Researcher: Our target is RelE, the toxin of a bacterial addiction module, and the binder is an antibody Fv.

Target sequence: MKYQVSLAPAVTKFLTKVTKQDRYRIIKGLLSLRQDPFLGKKLKGMFAGFYSIRVWPYRIIYDVRQKECLVFVIRIGSRKDVYRCRS

Starting design: VH: QVQLQQSGPRLVRPSQTLSLTCAISGDSVSNDSAAWSWIRQSPSRGLEWLGRTYYRNRWRDDYAVSVKSRITVNPDTSRNQFTLQLNSVTPEDTALYYCARLPSLLDDDDDDEEYWGQGTLVTVSS VL: QSALTQPASVSGSPGQSITISCTGTSSDVEGYGGVSWYQQHPDKAPKVLLYEVSERASGVSSRFSGSKSGNTASLTISGLQAEDQADYHCSSEVSLRYYVFGGGTKLTVL

A model of the two together, with the target as the first chain:
Amino acid sequence: MKYQVSLAPAVTKFLTKVTKQDRYRIIKGLLSLRQDPFLGKKLKGMFAGFYSIRVWPYRIIYDVRQKECLVFVIRIGSRKDVYRCRS
Amino acid sequence: QVQLQQSGPRLVRPSQTLSLTCAISGDSVSNDSAAWSWIRQSPSRGLEWLGRTYYRNRWRDDYAVSVKSRITVNPDTSRNQFTLQLNSVTPEDTALYYCARLPSLLDDDDDDEEYWGQGTLVTVSS
Amino acid sequence: QSALTQPASVSGSPGQSITISCTGTSSDVEGYGGVSWYQQHPDKAPKVLLYEVSERASGVSSRFSGSKSGNTASLTISGLQAEDQADYHCSSEVSLRYYVFGGGTKLTVL
């Protein structure tokens, strides 16, 4: 069973700003989530219920919506930036 | 604090199954933020990661390609441990075996915590 | 055989800086979790020094630093001390599922 991967607008914008090589690596990581979105780390604290994977030097935070077979990518950025509370 | 205590036989004959156990204290084998690995070390090949077991919504495992046909890593929640089984061993499997908790994701607060067992030297010889 | 290549040995004198390299293909060193470095003294398990290329593990001296350029990661030890004499290993998480170690480097402090 495959999940669909959907990106928040901020994530789409981020992908336009990274290098072509980093974009390719990030997209490969996102495609791996279609087969098994639970490969990532289950987050705690203010991101409880979300998951993350690493594509060094970036982190990708996403929500798994099992009923819809959907992975919704909500954030991407460096470790310091990606876990920061949004204002 | 997390401690990993290894046990198992130190001599195994060729073609038999190597079985090792890693008992966990200070954490749970079902900790869904952890992954439980076996690594071995020999003079000829250095460190080799063999495989892991972990819980993420269900039990999962990942195995190194070089041993994938012969290896099983199993959790045991009732005893809070995990095991290595390596089938059809040869003298090439002679090594110092370690169990370890290796992090699968890092953040600023928790990301430097790795725990290793004491090591078990296993000799495969007739 | 290891997909990550390290020099078999390096040496230095107390107070000097030394660098240990870890080279692979971009997919090997690319690792989704980055490159980690381990120190191993005789008869002991490996101990993590650095993770994610350059992040020091808790309690690790700032004398240990890491970097990556292209398909080569580097561990640098400044202010070399006798206690730094050990084996050093690099590792990488290849794809989201597998780890690989380098062949190891024996550091001798002269």
């Amino acid at each position: 069973m495959k999940y669909q991967v959907s990106l928040a607008p901020a994530v789409t914008k981020f992908l336009t700003k990274v290098t072509k090589q980093d974009r390719y690596r990030i997209i490969k990581g996102l495609l791996s989530l279609r087969q098994d979105p639970f490969l990532g780390k289950k987050l705690k604290g203010m991101f409880a219920g979300f998951y993350s994977i690493r594509v060094w030097p970036y982190r990708i935070i996403y929500d798994v919506r099992q009923k819809e077979c959907l992975v919704f990518v909500i954030r991407i950025g460096s470790r310091k930036d990606v876990y920061r509370c949004r204002s | 604090q997390v401690q990993l205590q290894q046990s198992g036989p130190r001599l195994v004959r060729p073609s038999q199954t190597l079985s090792l156990t890693c008992a966990i204290s200070g954490d749970s084998v079902s900790n869904d933020s952890a992954a439980w690995s076996w690594i071995r070390q020999s003079p000829s090949r250095g460190l080799e990661w063999l495989g892991r077991t972990y819980y993420r919504n269900r039990w999962r495992d990942d195995y190194a390609v070089s041993v994938k046909s012969r290896i099983t890593v199993n959790p045991d929640t009732s005893r809070n441990q995990f095991t290595l089984q390596l089938n059809s061993v040869t003298p090439e499997d002679t090594a110092l075996y370690y169990c370890a908790r290796l992090p699968s994701l890092l953040d600023d607060d928790d990301d430097d915590e790795e725990y290793w067992g004491q090591g078990t030297l296993v000799t495969v010889s007739s | 055989q290891s997909a990550l290549t390290q020099p078999a040995s390096v040496s230095g004198s107390p107070g000097q800086s030394i660098t240990i390299s870890c080279t692979g293909t971009s997919s090997d060193v690319e690792g989704y979790g980055g490159v980690s470095w381990y120190q191993q003294h005789p008869d002991k398990a490996p101990k993590v020094l650095l993770y994610e290329v350059s992040e020091r593990a808790s309690g690790v001296s700032s004398r240990f630093s890491g970097s990556k350029s292209g398909n080569t990661a580097s561990l640098t030890i400044s202010g070399l001390q006798a206690e730094d004499q050990a084996d050093y290993h690099c590792s990488s998480e290849v794809s989201l599922r597998y780890y690989v170690f380098g062949g190891g480097t024996k550091l001798t402090v002269l």

What is the site like?

Modeller: It is rich in positive charge, from Lys41, Lys42, Lys44, Arg54, Arg59 and Arg79, with hydrophobic surface at Phe38, Leu39, Ile53 and Trp56. All structures and outcomes here are computed predictions, untested by experiment.

Binder residues are marked HC or LC for heavy or light chain, and unmarked residues are the target's. Numbering runs sequentially along each chain. Each trial alters the template, the best design so far.

Researcher: The first trial swaps HC Asp107 to Thr in CDR-H3 and LC Tyr98 to Lys in CDR-L3. What happens?

Modeller: The modelled interface holds level, so the template stays. HC 107 goes from grazing Lys41 to grazing Arg54, and neither side chain at LC 98 makes lasting contact.

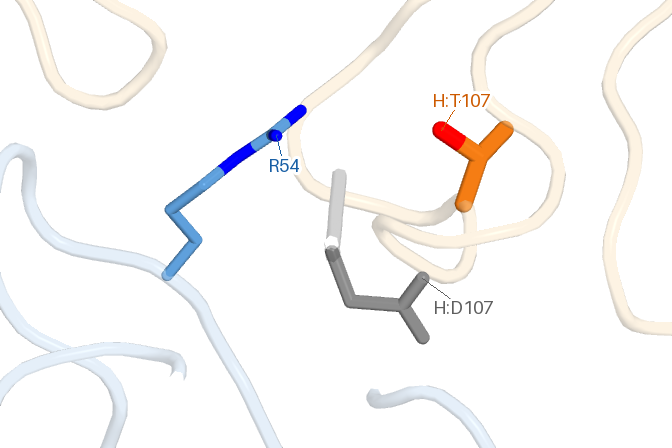
HC Asp107 to Thr near Arg54, with the old side chain gray, the new orange and target residues blue. Only one of the repeated predictions is pictured each time, with dashes for its possible hydrogen bonds; a bond that most other predictions lack is treated as absent in the text.

Researcher: What about HC Leu105 to Gln, LC Glu52 to Gln and LC Leu96 to Asn?

Modeller: The modelled interface deteriorates, and no reliable pose emerges. HC Leu105 lay against Arg54 and LC Leu96 against Ile53, while LC Glu52, in CDR-L2, formed salt bridges with Arg54, Arg59 and Arg79. Removing charge and hydrophobic contact together probably costs too much.

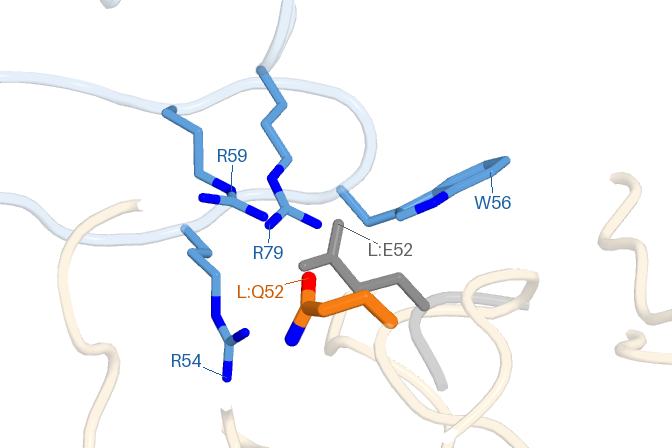
LC Glu52 to Gln, with Arg54, Trp56, Arg59 and Arg79.

Researcher: And HC Leu105 to Gln with HC Arg60 to Ile and LC Glu55 to Trp?

Modeller: There is little net change. HC Gln105 touches Ile53 and hydrogen bonds to the Arg54 backbone. HC 60 and LC 55 lose their salt bridges to Asp36 and Arg79 but still rest against the target, so gains may offset losses.

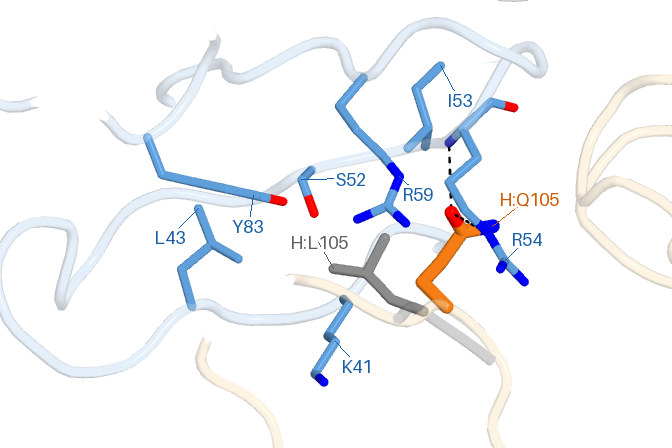
HC Leu105 to Gln beside Ile53 and Arg54.

Researcher: Suppose we combine HC Asn57 to Asp, HC Leu105 to Tyr and LC Glu55 to Lys.

Modeller: The modelled interface stays about the same. HC 57, in CDR-H2, remains on Phe38, and HC 105 moves from Arg54 to Gly40 and Lys41. LC Lys55 puts like charge beside Arg79, suggesting the former salt bridge is dispensable here.

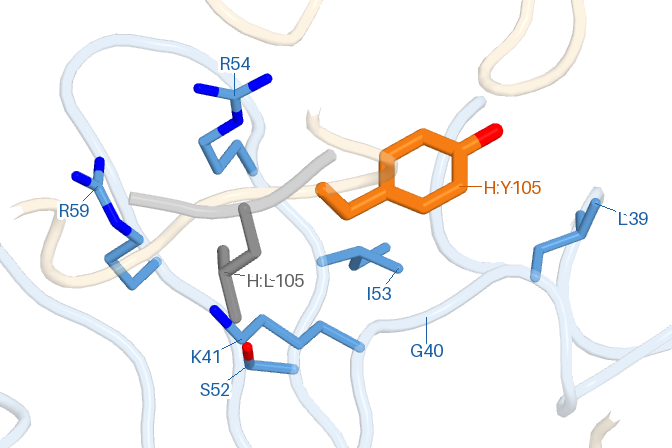
HC Leu105 to Tyr near Gly40, Lys41 and Arg54.

Researcher: How do HC Ser33 to Asp, HC Asp108 to Pro and LC Glu30 to Asp fare?

Modeller: They improve the modelled interface and enter the template. In CDR-H1, HC 33 had no steady partner and now pairs with Lys44, a plausible source of the gain. HC 108 still only brushes the target, though neighbouring HC Asp107 settles against Lys41, perhaps because proline stiffens the loop. LC Asp30, in CDR-L1, keeps its backbone hydrogen bond to Arg25 but loses the salt bridge.

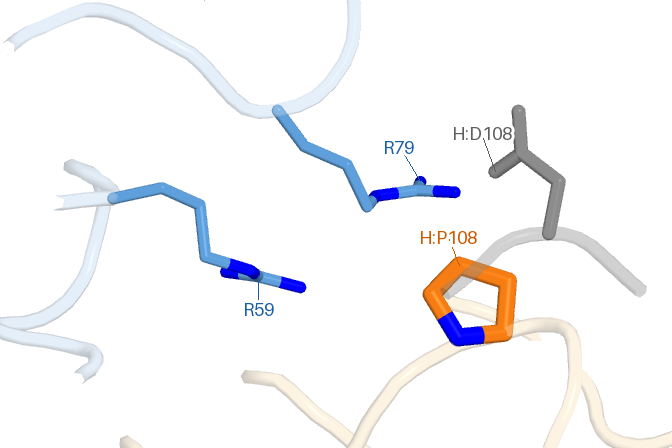
HC Asp108 to Pro near Arg59 and Arg79.

Researcher: What follows from HC Asp107 to Thr with LC Glu93 to Gln?

Modeller: This pair makes the modelled interface deteriorate. HC 107 stays against Lys41, and LC 93 loses only a glancing contact with Arg54. The contacts explain little, although both swaps remove negative charge near a positive site.

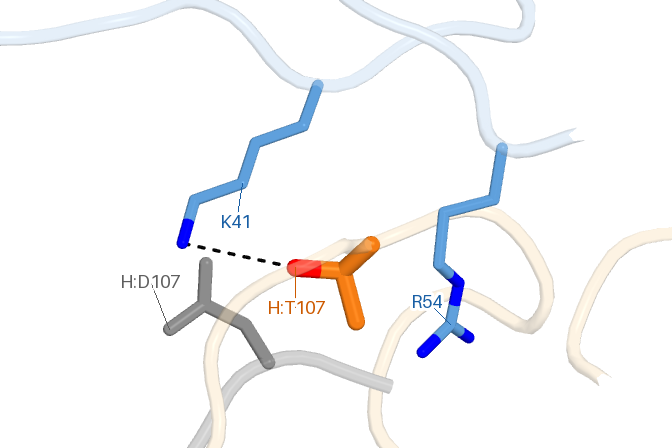
HC Asp107 to Thr beside Lys41 and Arg54.

Researcher: Take HC Asp33 to Glu, HC Asn57 to Tyr and LC Gly34 to Gln.

Modeller: The modelled interface deteriorates. HC Glu33 keeps the Lys44 bridge, HC Tyr57 adds a hydrogen bond to Gln66, and LC Gln34 reaches Arg54. However, LC Glu52 no longer lies against Trp56, so a side chain replacing glycine may crowd that corner.

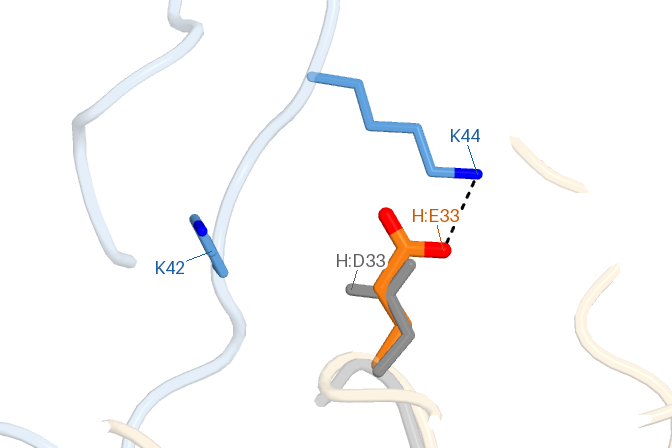
HC Asp33 to Glu near Lys42 and Lys44.

Researcher: And HC Asp107 to Thr, HC Pro108 to Asp and LC Asp30 to Glu?

Modeller: It deteriorates here too. HC 107 trades Lys41 for a backbone hydrogen bond to Arg54, HC Asp108 meets Tyr83, and LC Glu30 regains the Arg25 salt bridge but loses its backbone bond. These exchanges offer no clear cause.

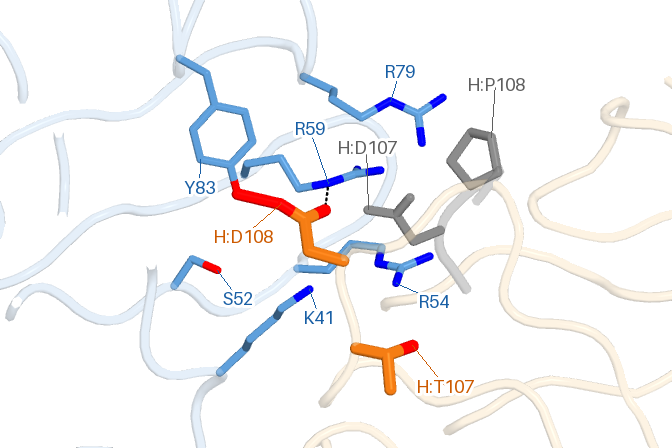
HC Pro108 to Asp and HC Asp107 to Thr, with Lys41, Arg54 and Tyr83.

Researcher: What about HC Tyr54 to Phe, HC Asp107 to Thr and LC Leu96 to Phe?

Modeller: The modelled interface improves, giving a new template. LC Phe96 covers Gly29 and Ser32 as well as Ile53, which leucine already touched. HC Phe54 closes onto Leu39, joined by HC Arg60 and HC Leu106. HC Thr107 leaves Lys41, and salt bridges to Lys42 and Lys44 disappear, so broader nonpolar packing seems to outweigh those losses.

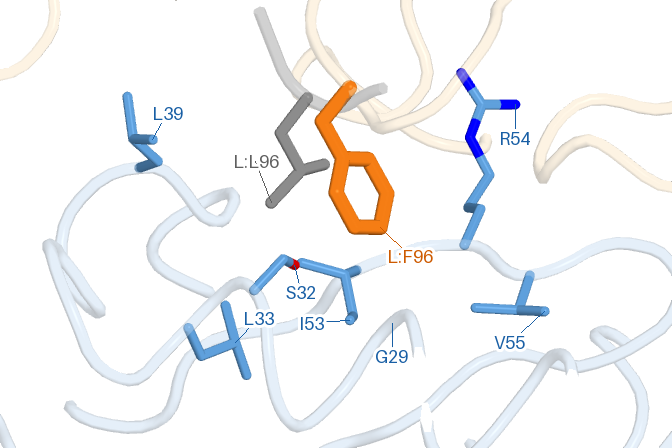
LC Leu96 to Phe among Gly29, Ser32 and Ile53.

Researcher: Next are HC Arg56 to Tyr, HC Leu105 to Ser and LC Glu55 to Arg.

Modeller: The modelled interface deteriorates sharply. HC Arg56 lay against Leu39 and hydrogen bonded to its backbone, whereas tyrosine turns to Gly40, Lys41 and Lys42. HC Phe54 and HC Arg60 also leave Leu39. Small HC Ser105 scarcely reaches Arg54, and LC Arg55 brings like charge to Arg79. Any of these could contribute.

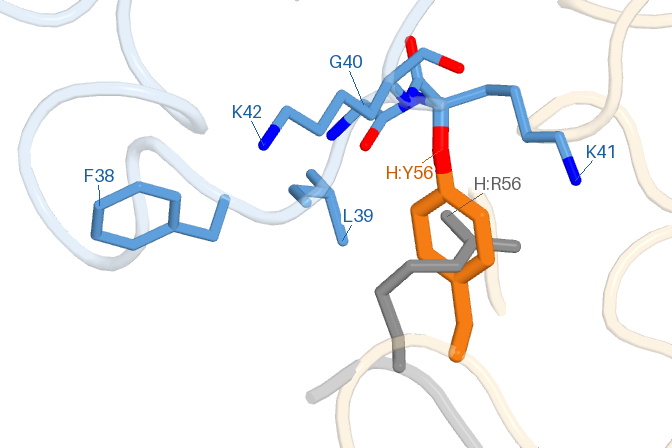
HC Arg56 to Tyr along Leu39, Gly40, Lys41 and Lys42.

Researcher: What do HC Asp33 to Phe, HC Thr107 to Tyr and LC Gly34 to Ile do?

Modeller: They cause a large deterioration. HC 33 gives up its salt bridge, to Lys41 in this template, and lays a ring against Lys42 and Lys44. HC Tyr107 and LC Ile34 both press on Arg54, while Leu39 loses contacts. Bulk appears a poor substitute for complementary charge.

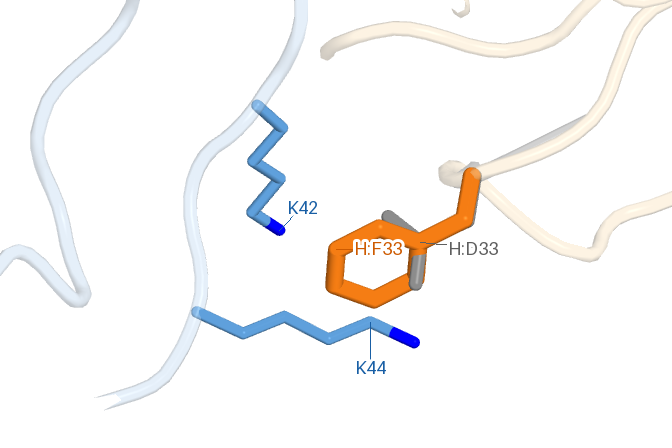
HC Asp33 to Phe beside Lys42 and Lys44.

Researcher: Consider HC Arg56 to Ile, LC Gly33 to Tyr and LC Phe96 to Leu.

Modeller: The modelled interface deteriorates greatly, and the binder cannot be placed reliably. The swaps remove the arginine on Leu39 and the ring on Ile53, and add bulk where glycine skimmed Trp56. Their separate effects are unknown.

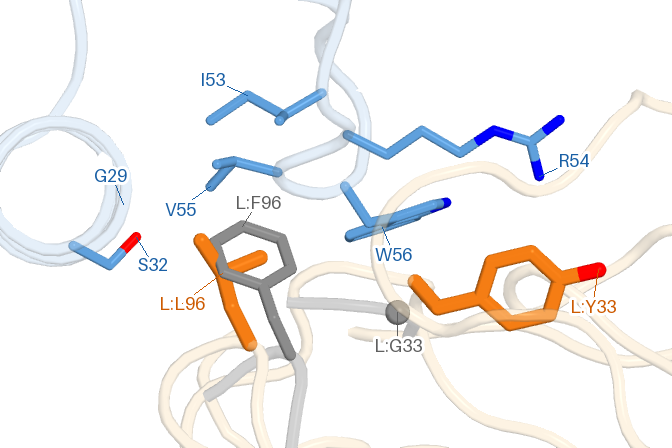
LC Phe96 to Leu and LC Gly33 to Tyr, with Gly29, Ile53 and Trp56.

Researcher: And HC Asp33 to Lys, HC Ser104 to Ile and LC Glu52 to Ala?

Modeller: Together they make the modelled interface deteriorate. HC Lys33 loses the Lys41 bridge and faces like charge at Lys44. HC 104 loses its backbone bond to Arg54. LC Ala52 keeps its backbone bond to Trp56 but cannot pair with Arg54 or Arg59. Poorer charge matching is a likely cause.

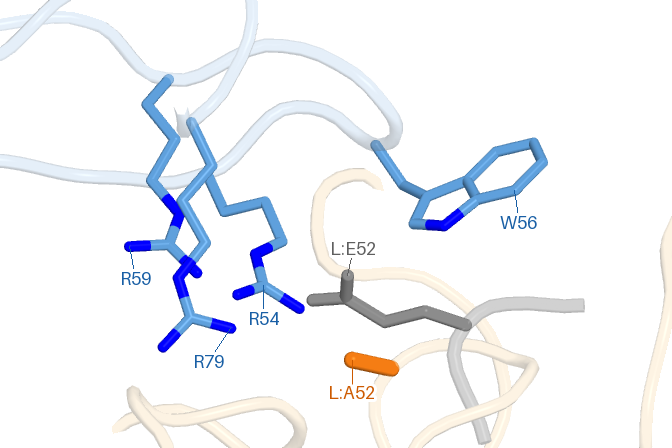
LC Glu52 to Ala near Arg54, Trp56 and Arg59.

Researcher: Within CDR-H3, what about HC Leu106 to Trp, HC Pro108 to Leu and HC Asp109 to Tyr?

Modeller: The modelled interface deteriorates. HC Trp106 extends from Leu39 to Gly40 and Ile53, and HC Leu108 meets Lys41 and Tyr83. But HC Asp109 bridged to Arg54 and Arg59 and hydrogen bonded to Arg79 and Tyr83, whereas tyrosine merely grazes Arg79. Extra packing apparently cannot replace that network.

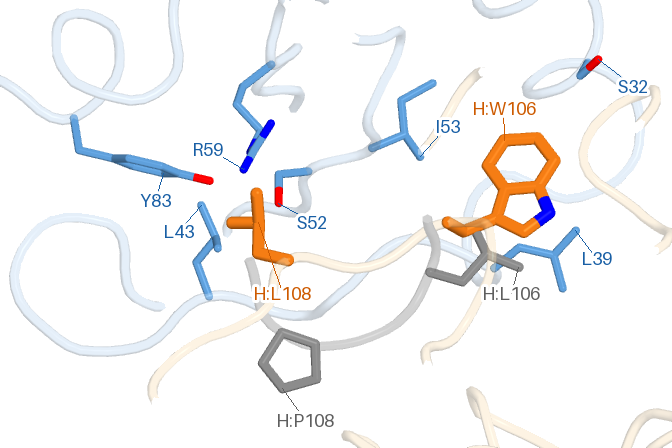
HC Leu106 to Trp and HC Pro108 to Leu, with Leu39, Ile53 and Tyr83.

Researcher: How about HC Arg56 to Leu, LC Asp30 to Glu and LC Phe96 to Leu?

Modeller: The deterioration is large, with no dependable pose. The replaced residues held Leu39, Arg25 and the Ile53 patch. Every trial replacing HC Arg56 has fared much worse, though always alongside other swaps.

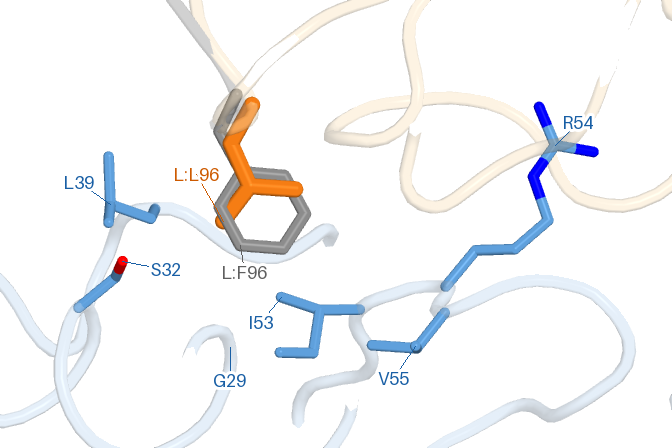
LC Phe96 to Leu, with Gly29, Ser32, Leu39 and Ile53.

Researcher: What if LC Phe96 to Leu comes with HC Ser104 to Tyr?

Modeller: The modelled interface deteriorates, and the pose shifts. LC Leu96 retains Gly29 but loses Ser32 and Ile53. HC 104 abandons Arg54 for Leu39, Gly40 and Lys41, and HC Asp109 loses its Arg54 bridge. Either swap could be displacing the binder.

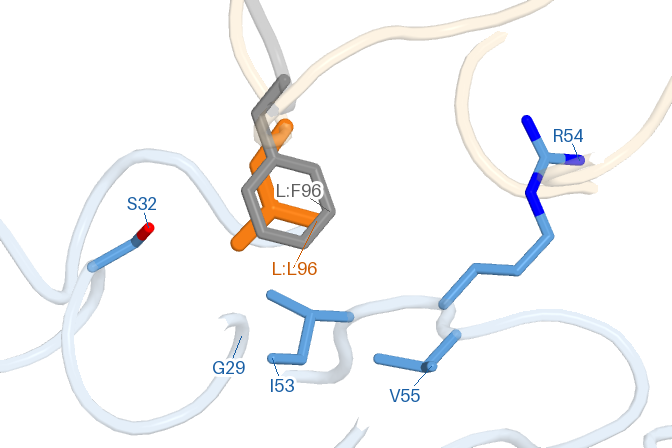
LC Phe96 to Leu near Gly29, Ser32 and Ile53.

Researcher: And LC Val29 to Ile in CDR-L1 with LC Tyr99 to Gly in CDR-L3?

Modeller: The modelled interface improves greatly, and both join the template. Neither position makes steady target contact before or after, so the effect is presumably indirect, perhaps through loop shape. HC Asp32 regains Lys42, HC Asp33 switches from Lys41 to Lys44, and HC Arg56 meets Phe38, while some contacts with Asp36 and Leu39 go.

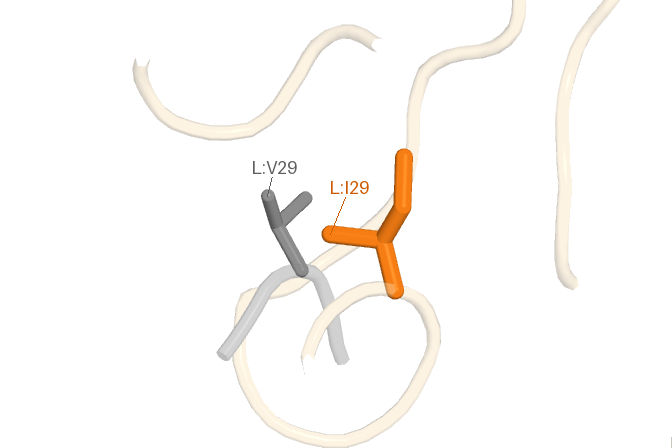
LC Val29 to Ile, with no target residue near enough to show.

Researcher: Which design is best overall?

Modeller: That last template, whose interface is confidently predicted and far improved over the start. It carries HC Asp33, HC Phe54, HC Thr107, HC Pro108, LC Ile29, LC Asp30, LC Phe96 and LC Gly99.

Final design: VH: QVQLQQSGPRLVRPSQTLSLTCAISGDSVSNDDAAWSWIRQSPSRGLEWLGRTFYRNRWRDDYAVSVKSRITVNPDTSRNQFTLQLNSVTPEDTALYYCARLPSLLTPDDDDEEYWGQGTLVTVSS VL: QSALTQPASVSGSPGQSITISCTGTSSDIDGYGGVSWYQQHPDKAPKVLLYEVSERASGVSSRFSGSKSGNTASLTISGLQAEDQADYHCSSEVSFRYGVFGGGTKLTVL

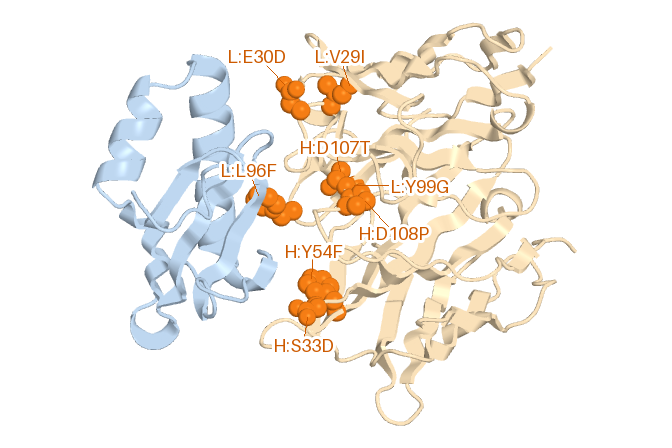
The final complex, with the target pale blue, the binder pale orange and changed side chains as orange spheres.

Researcher: So what does this target want from a binder?

Modeller: The predictions favor acids facing its basic residues: HC Asp32 and HC Asp33 at Lys42 and Lys44, and HC Asp109, HC Asp110 and LC Glu52 around Arg54, Arg59 and Arg79. They favor rings on its uncharged surface, with HC Phe54 on Leu39, LC Phe96 on Ile53 and LC Tyr32 on Gly29 and Val55. Arginine has a place too, with HC Arg56 against Phe38, and HC Arg60 and LC Arg97 paired with Asp36. Away from direct contact, they favor LC Ile29 together with LC Gly99.

Since the swaps come in groups, individual roles remain inferences. Still, the predictions argue against removing the central acids, replacing HC Arg56, shrinking LC Phe96, or enlarging HC Ser104, LC Gly33 or LC Gly34.